Editing a nanobody against a UspA domain-containing protein

The target is a UspA domain-containing protein from Digenea, possibly a single domain of it: MSRRLSTFSKVPPIGSRSVLIAIDGSEHSKKAFDYYVNWLHRPDDSVTIYHAVEPVSLPTLSLSSPMANVKRVRELENDYSAECLRHNLIYQFLYESVEHIGASIIQQVEKYEVRLIVIGSRGLGAIKRTIMGSVSDYVVHHANTAVCVVPSIDEVECTS

The starting nanobody, numbered sequentially like the target, is: QVQLQESGGGLVQAGGSLRLSCAASGSISSDSASGWYRQAPGKEREFVAAILSSGSTNYADSVKGRFTISRDNAKNTVYLQMNSLKPEDTAVYYCAVFEAFGIFQRYWGQGTQVTVSS

A model of the two together, with the target as the first chain:
């Protein structure tokens, strides 16, 4: 007997912990995902892989064609889906174009009843002036749930 | 409820081939992903191969180049073609279907034994 799709919400199964992992296609966000898989994951977690982007309007900084952006997002979805299946995770992948990435992450907390947010310390924005990026800083200050900020190691090389 | 029925397992000599099938009863969403996992005695269940709704495939390193996952949507069936089999491939093979449409659901088959003799 086939399962019927819910038309009202994408609420996680009863009894599972809802986790949101914010990604932007960078190595920073991949390390945050890997950290979750290796150190935080619980059986039966319901994982939302969330990719939110801001529009870029400057000609010299614009994304390439709309077709290239669709292709980029599909490749990202495939890569994370493969990893989730490899680790036997219960997951969904969401993509949105939004004005404010940090605020959109906070909105997902209510929508999916998120109990844990996993985010890289950098990578979800263009700001390079601080150790913590503007998106992760916003999320830490505004979230009503636990936030795990995973540090980047790209700025430190071990030269034993 | 969706029920998964694996078939195609059995005994085969090293270097041989087997094709596993996983037929689903009922309707499976075109947005579902499917995969094959295996469990050898005394070991944890491990990932073998997956096919995503996009048609993209992914394989465990230990089976790349030897195994091929495919799907026939008209028959609601997922296949695993296993070539160049090794004794290390001996395990119970499980089919899984993951539906992410509004319901975080994962379905398992009962498993089919694959035994590769040296």
């Amino acid at each position: 007997m086939s399962r019927r799709l819910s038309t009202f919400s994408k609420v996680p199964p009863i009894g599972s912990r809802s986790v949101l992992i914010a990604i932007d296609g960078s190595e920073h966000s991949k390390k945050a995902f890997d950290y979750y898989v290796n150190w935080l994951h619980r059986p039966d977690d319901s994982v939302t892989i969330y990719h939110a982007v801001e529009p870029v309007s400057l000609p010299t900084l614009s994304l390439s064609s709309p077709m290239a952006n669709v292709k980029r997002v599909r490749e990202l979805e495939n890569d994370y889906s493969a990893e989730c299946l490899r680790h036997n995770l219960i997951y969904q992948f969401l993509y949105e174009s939004v004005e404010h990435i940090g605020a959109s992450i906070i909105q997902q907390v209510e929508k999916y009843e998120v109990r844990l947010i996993v985010i890289g310390s950098r990578g979800l924005g263009a700001i390079k002036r601080t150790i913590m990026g503007s998106v992760s800083d916003y999320v830490v200050h505004h979230a009503n749930t636990a936030v795990c900020v995973v540090p980047s190691i790209d700025e430190v090389e071990c030269t034993s | 409820q969706v029920q998964l029925q694996e078939s195609g397992g059995g005994l085969v000599q090293a270097g041989g081939s087997l094709r596993l099938s996983c037929a689903a009863s009922g309707s499976i969403s075109s947005d579902s992903a499917s995969g094959w996992y295996r469990q050898a005695p005394g070991k944890e269940r491990e990932f073998v191969a997956a096919i995503l709704s996009s048609g993209s495939t992914n394989y465990a390193d230990s089976v790349k180049g030897r195994f091929t996952i495919s799907r026939d949507n008209a028959k609601n069936t997922v296949y695993l073609q296993m070539n160049s089999l090794k004794p290390e491939d001996t395990a119970v093979y499980y089919c899984a279907v993951f539906e992410a449409f509004g319901i975080f659901q994962r379905y398992w088959g009962q498993g089919t034994q694959v035994t590769v003799s040296s």

All structures and binding changes here are computed predictions, not experimental observations.

Mutant 1. Is Ser27Gly/Ile103Leu/Arg106Glu a neutral change for binding? Prediction: No, it is strongly detrimental. No reliable complex emerges. In the baseline, our starting design, Ser27 in CDR1 and Ile103 in CDR3 only graze the target, while CDR3's Arg106 hydrogen-bonds to target Asn88. Reversing that residue's charge is the likeliest cause, though the edits are not separated.

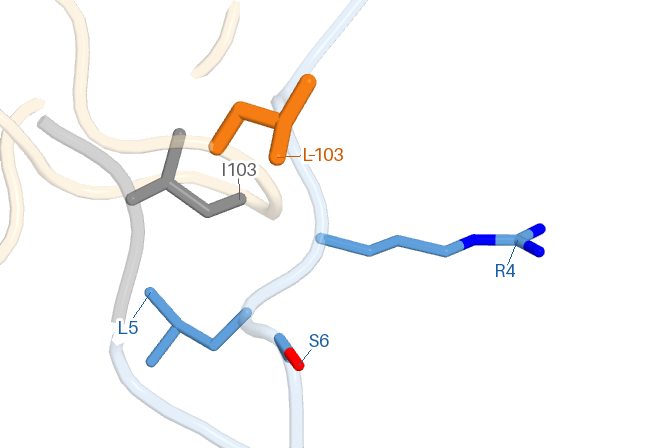
Ile103Leu near target Arg4, Leu5 and Ser6, with the old side chain gray, the new one orange and target residues blue. Throughout, dashed lines are the polar contacts of just the one model drawn; the text goes by what most predictions agree on, which may be fewer bonds.

Mutant 2. Does Ala33Asn/Phe101Ile/Gln105Arg bind more tightly than the baseline? Prediction: Yes, far more tightly. In CDR1, Ala33 only brushes the target's helical Leu85, whereas Asn33 packs against it and hydrogen-bonds to Tyr91 on a strand. In CDR3, position 101 remains without a steady partner and Arg105 gains light contact with target Phe8 and Ile90. The nanobody shifts, adding a hydrogen bond from its Asn58 to target Arg86 and packing its Arg106 against Ile90. Asn33 looks important, but all three edits share the credit and enter the baseline.

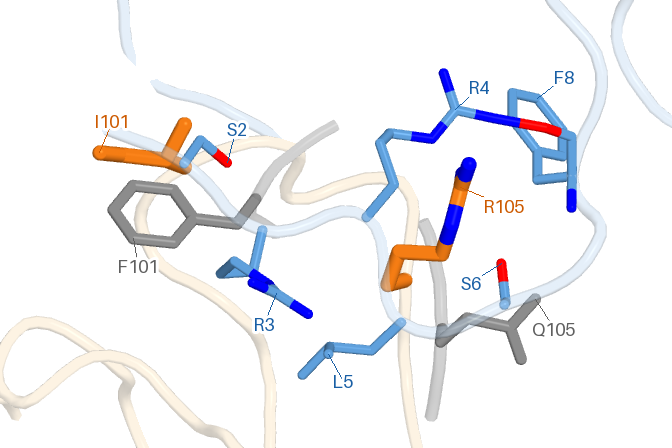
Phe101Ile and Gln105Arg with target Ser2 through Ser6 and Phe8.

Mutant 3. Would Leu52Val/Arg105Tyr/Arg106Asp help or hurt the interaction? Prediction: Hurt, badly. The model cannot place this mutant with confidence. Baseline Leu52, in CDR2, rests on the target helix at Asn78 and Ser81, which a shorter valine may not reach. Arg105 contributes little contact, but Arg106 hydrogen-bonds to both the side chain and backbone of target Asn88, a role aspartate is unlikely to fill.

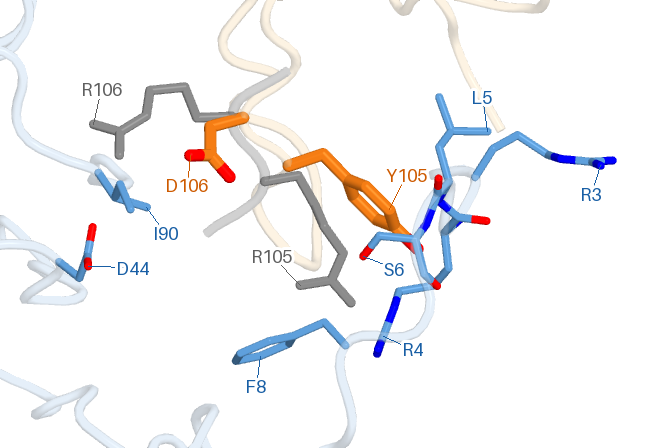
Arg106Asp and Arg105Tyr with target residues including Phe8, Asp44 and Ile90.

Mutant 4. With Phe98His/Glu99Thr/Phe104Pro, is binding tightened or loosened? Prediction: Greatly loosened, by the look of it. Within CDR3, Phe98 packs on target Leu85, while the more polar histidine only skims it and its neighbors. Position 99 has no steady contact either way. Pro104 keeps target Ile90 and gains Ser9, but gives up the phenylalanine's contacts with Ser46, Val47 and Gln92. This mutant alone cannot tell us which change matters.

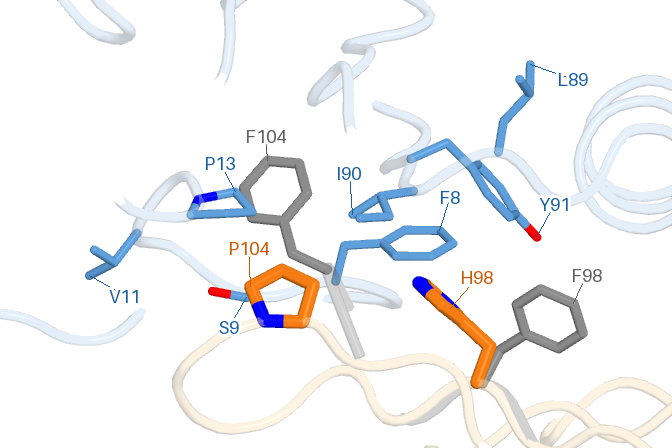
Phe104Pro and Phe98His with target residues including Ser9, Leu89, Ile90 and Tyr91.

Mutant 5. Is binding lost with Tyr107Gly? Prediction: Yes, it declines sharply. No dependable pose is found, although this CDR3 tyrosine has no steady target contact. The contacts offer no explanation; perhaps Tyr107 supports the loop that presents Arg106.

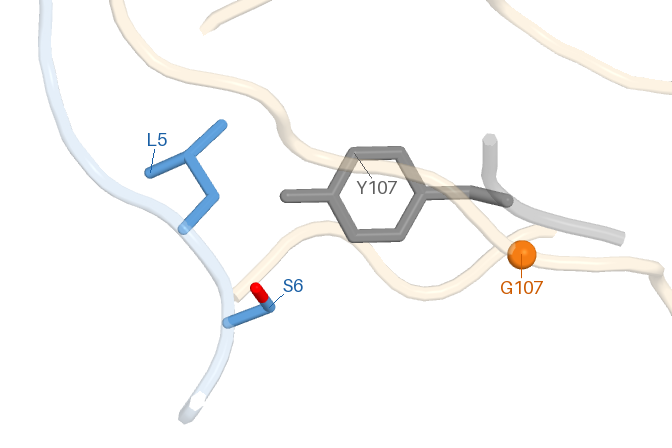
Tyr107Gly with target Leu5 and Ser6.

Mutant 6. Is Ser54Pro/Ile101Thr/Tyr107Arg neutral as far as binding goes? Prediction: No, it is very detrimental. Ser54 in CDR2 hydrogen-bonds to target Asn78, and proline, lacking a hydroxyl, merely brushes it. Positions 101 and 107 still have no steady partners. The pose moves: binder Leu52 trades Ser81 for Ala82, Ser53's backbone bonds to Asn78, and Phe98 reaches Tyr91. These gains apparently cannot offset the lost serine bond or a disturbed CDR3.

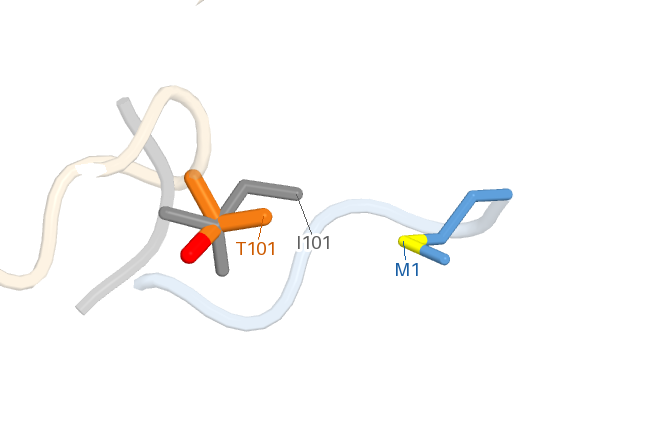
Ile101Thr with target Met1.

Mutant 7. Does Phe104Pro alone bind more tightly than the baseline? Prediction: Yes, more tightly. Phenylalanine lies against target Ser46, Val47, Ile90 and Gln92; after a shift in pose, proline lies against Tyr91 and Gln92. Its rigid ring may settle CDR3 along that strand. Pro104 joins the baseline, and Mutant 4's loss now appears to involve its other edits.

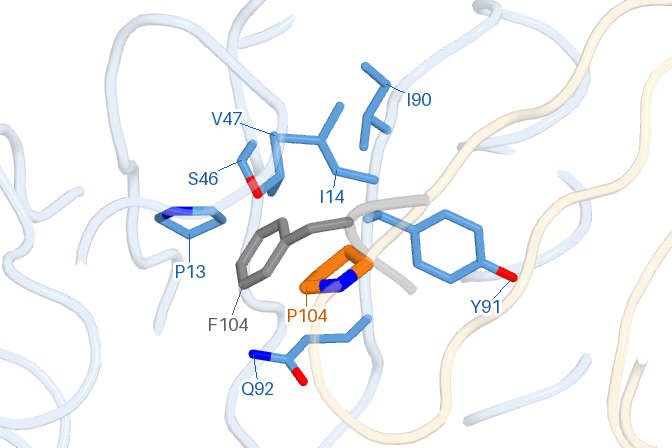
Phe104Pro with target residues including Ser46, Val47, Ile90, Tyr91 and Gln92.

Mutant 8. Would Ala50Val/Ser56Gln/Pro104Leu help or hurt binding? Prediction: Hurt, severely. The complex becomes uncertain. In CDR2, baseline Ala50 fits against target Leu85 and Ser56 lightly touches Asn78. Valine could crowd Leu85, and leucine at 104 gives up proline's backbone constraint; either might be responsible.

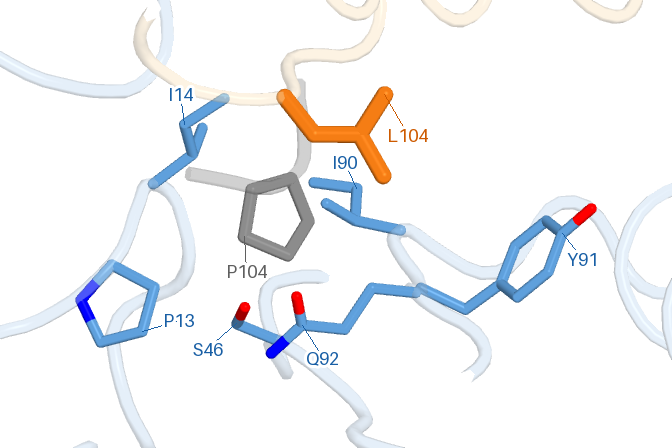
Pro104Leu with target residues including Ile90, Tyr91 and Gln92.

Mutant 9. With Leu52Trp/Phe98Trp/Ile103Phe, is binding tightened or loosened? Prediction: Much loosened, it seems. No credible pose remains. Leu52 and Phe98 already pack against the target helix, so two tryptophans may simply not fit. Ile103, which only grazes target Ser9, is a less obvious suspect.

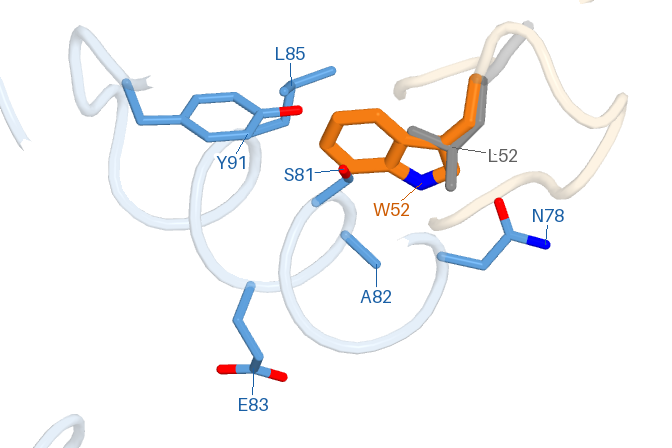
Leu52Trp with target residues including Asn78, Ser81, Ala82 and Leu85.

Mutant 10. Is binding lost with Ile103Met/Arg106Asn? Prediction: Yes, it falls steeply. The model finds no trustworthy arrangement. Ile103 is peripheral, whereas Arg106 both hydrogen-bonds to target Asn88 and packs against Asn88 and Ile90. Asparagine can donate hydrogen bonds but lacks arginine's reach and charge, suggesting that polarity alone is insufficient.

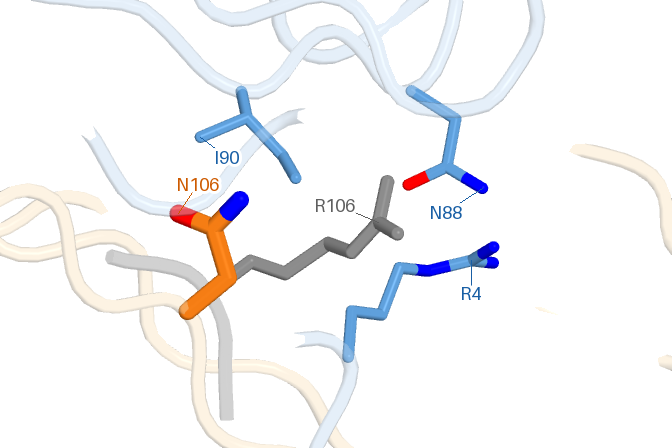
Arg106Asn with target Arg4, Asn88 and Ile90.

Mutant 11. Is Tyr59Glu/Arg105Met/Arg106Pro a neutral change? Prediction: No, it is highly detrimental. The binding pose is unresolved. Tyr59 in CDR2 bonds to target Arg86 through its backbone, which glutamate could in principle preserve, and Arg105 just brushes Ile90. Proline at 106 has no hydrogen to donate to Asn88, making it the leading suspect.

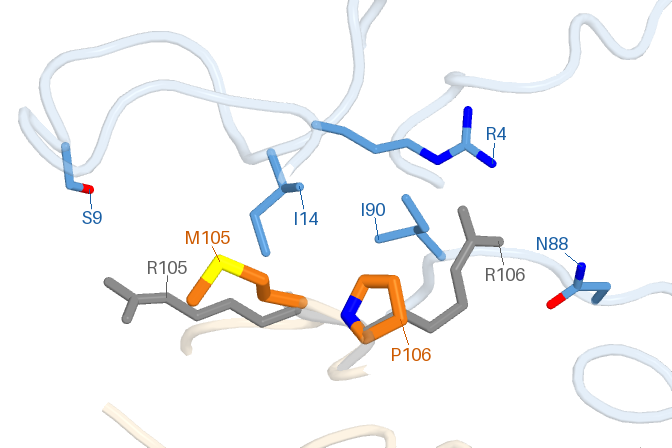
Arg106Pro and Arg105Met with target residues including Asn88 and Ile90.

Mutant 12. Does Asn33Tyr bind more tightly than the baseline? Prediction: No, far less tightly. Tyrosine hydrogen-bonds to target Glu77 and packs on Tyr91, but forfeits asparagine's Leu85 contact and Tyr91 hydrogen bond. The nanobody moves, and its Arg106 and framework Trp108 stop packing on Asn88. The larger ring seems to push the interface out of register.

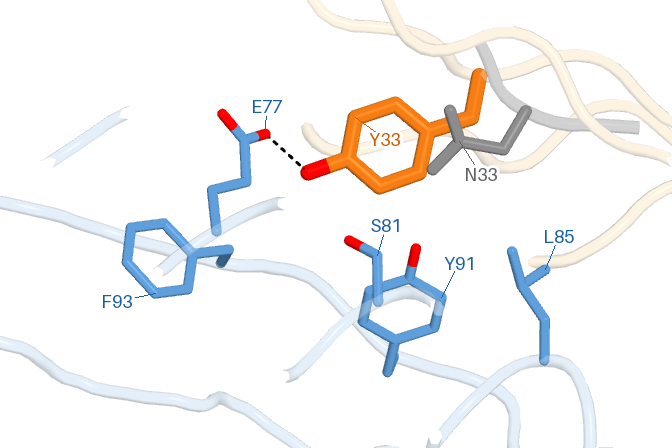
Asn33Tyr with target residues including Glu77, Leu85 and Tyr91.

Mutant 13. Would Leu52Gly/Phe98Tyr/Ile103Met help or hurt? Prediction: Hurt, by a wide margin. No convincing complex forms. Glycine removes the side chain lying on target Asn78 and Ser81, while tyrosine adds a hydroxyl to the ring beside nonpolar Leu85. Either could matter more than the edit at peripheral 103.

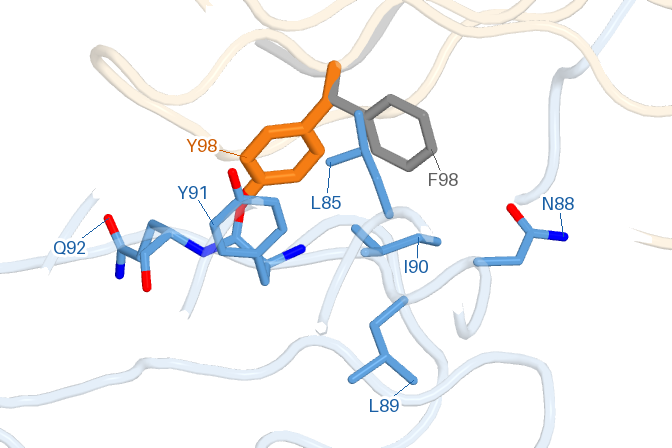
Phe98Tyr with target Leu85 and Asn88 through Gln92.

Mutant 14. With Asn33Gly, is binding tightened or loosened? Prediction: Greatly loosened, apparently. Glycine holds neither target Leu85 nor Tyr91. In the shifted pose, binder Arg106 gains a bond to Leu89's backbone, but binder Lys64 approaches the like charge of target Arg86. Taken with Mutant 12, this suggests that position 33 needs a compact side chain able to both pack and hydrogen-bond.

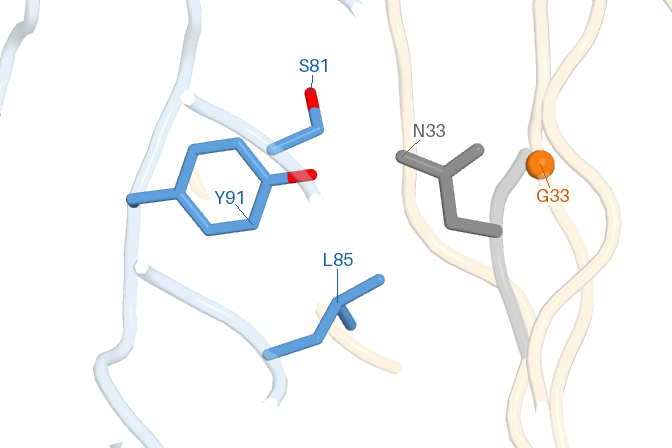
Asn33Gly with target Ser81, Leu85 and Tyr91.

Mutant 15. Is binding lost with Asn58Asp/Glu99Met? Prediction: No, it is gained. Asn58 in CDR2 by now only brushes target Arg86, whereas the similarly sized, negative aspartate forms a salt bridge with it. Met99 loses glutamate's slight contact with target Tyr91, while neighboring binder Ala100 gains packing on Gln92. The salt bridge is an appealing explanation, but Met99 may contribute. Both edits enter the baseline.

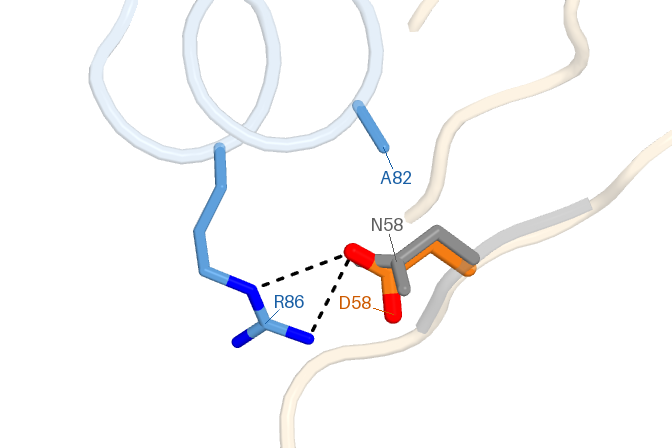
Asn58Asp with target Ala82 and Arg86.

Mutant 16. Is Ser54His/Ala100Trp neutral for binding? Prediction: No, it is detrimental. Histidine exchanges serine's hydrogen bond to target Asn78 for glancing contacts with Arg74 and Asn78. Trp100 keeps Gln92 and adds Arg3, but binder Phe98 stops packing on Asn88. The extra surface does not seem to repay those losses.

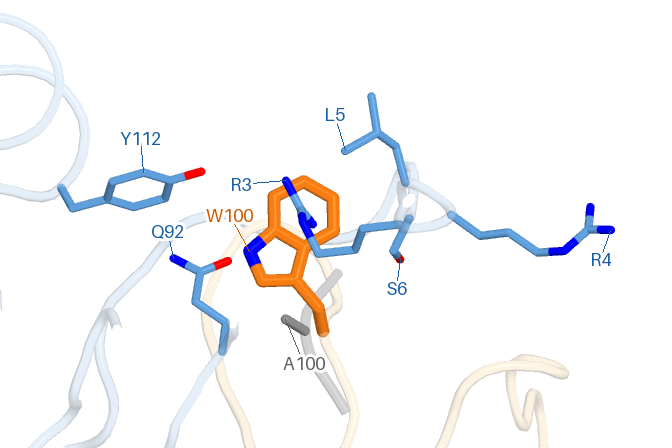
Ala100Trp with target residues including Arg3, Gln92 and Tyr112.

Mutant 17. Does the reversion Pro104Phe bind more tightly than the baseline? Prediction: No, much less tightly. Proline now packs along target Ile90, Tyr91 and Gln92, while phenylalanine retains only Gln92. The pose shifts and binder Ala100 loses its Gln92 contact. As in Mutant 7, loop shape appears to matter more here than side-chain size.

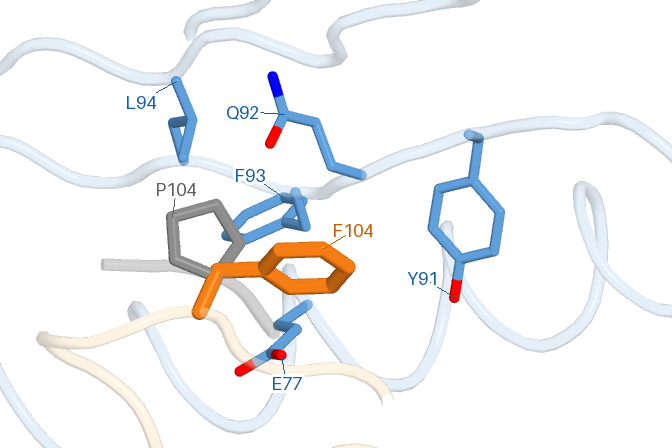
Pro104Phe with target residues including Tyr91, Gln92 and Phe93.

Mutant 18. Would Ser56Lys help or hurt the interaction? Prediction: Neither, really. Ser56 hydrogen-bonds to target Asn78 in this baseline, and lysine instead forms a salt bridge with Asp79. One polar contact seems to substitute for another, and the baseline keeps serine.

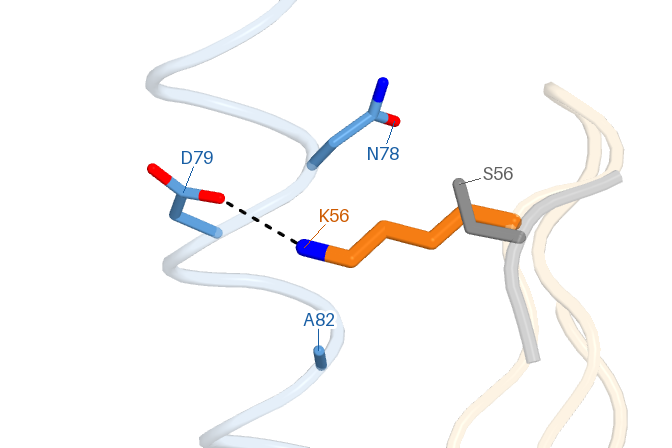
Ser56Lys with target Asn78, Asp79 and Ala82.

The best design is Mutant 15, which carries Ala33Asn/Asn58Asp/Glu99Met/Phe101Ile/Phe104Pro/Gln105Arg. It has a confidently modelled interface and is predicted to bind far better than the start.

Its sequence is: QVQLQESGGGLVQAGGSLRLSCAASGSISSDSNSGWYRQAPGKEREFVAAILSSGSTDYADSVKGRFTISRDNAKNTVYLQMNSLKPEDTAVYYCAVFMAIGIPRRYWGQGTQVTVSS

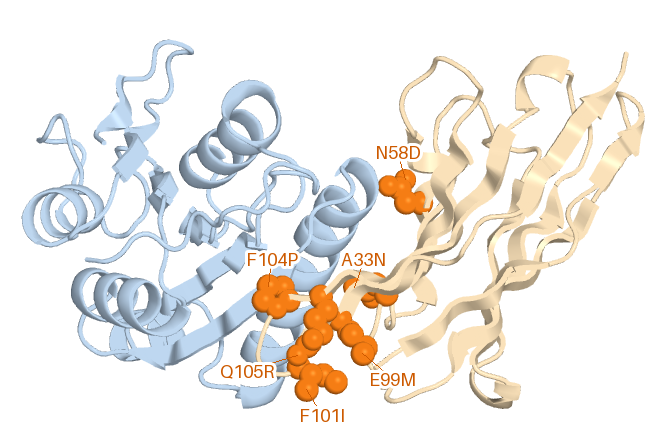
The final complex, with the target pale blue, the binder pale orange and side chains that differ from the start as orange spheres.

So what does this target want? The predictions favor a binder that covers the helix from Asn78 to Arg86 and the following loop and strand through Gln92. Target Leu85 is central, surrounded by the binder's Asn33, Phe47, Ala50 and Phe98, with framework Tyr37 bonding to its backbone. Along the helix, the favored partners are a medium nonpolar side chain at binder position 52, a small hydrogen-bonding one at 54 for Asn78, and an acid at 58 for Arg86. Position 56 accepts serine or lysine.

Beyond the helix, the predictions favor binder Asn33 for bonding to Tyr91, Pro104 for lying along Ile90 to Gln92, and Arg106 for gripping Asn88, packing on Ile90 and, in the final model, forming a salt bridge with Asp44.

They argue against tyrosine or glycine at 33, phenylalanine at 104, and glycine at 107, even though Tyr107 has no steady target contact. Every mutant that replaces Leu52, Ser54, Phe98 or Arg106 also fares worse, although always alongside other edits, so keeping those residues is a less certain recommendation.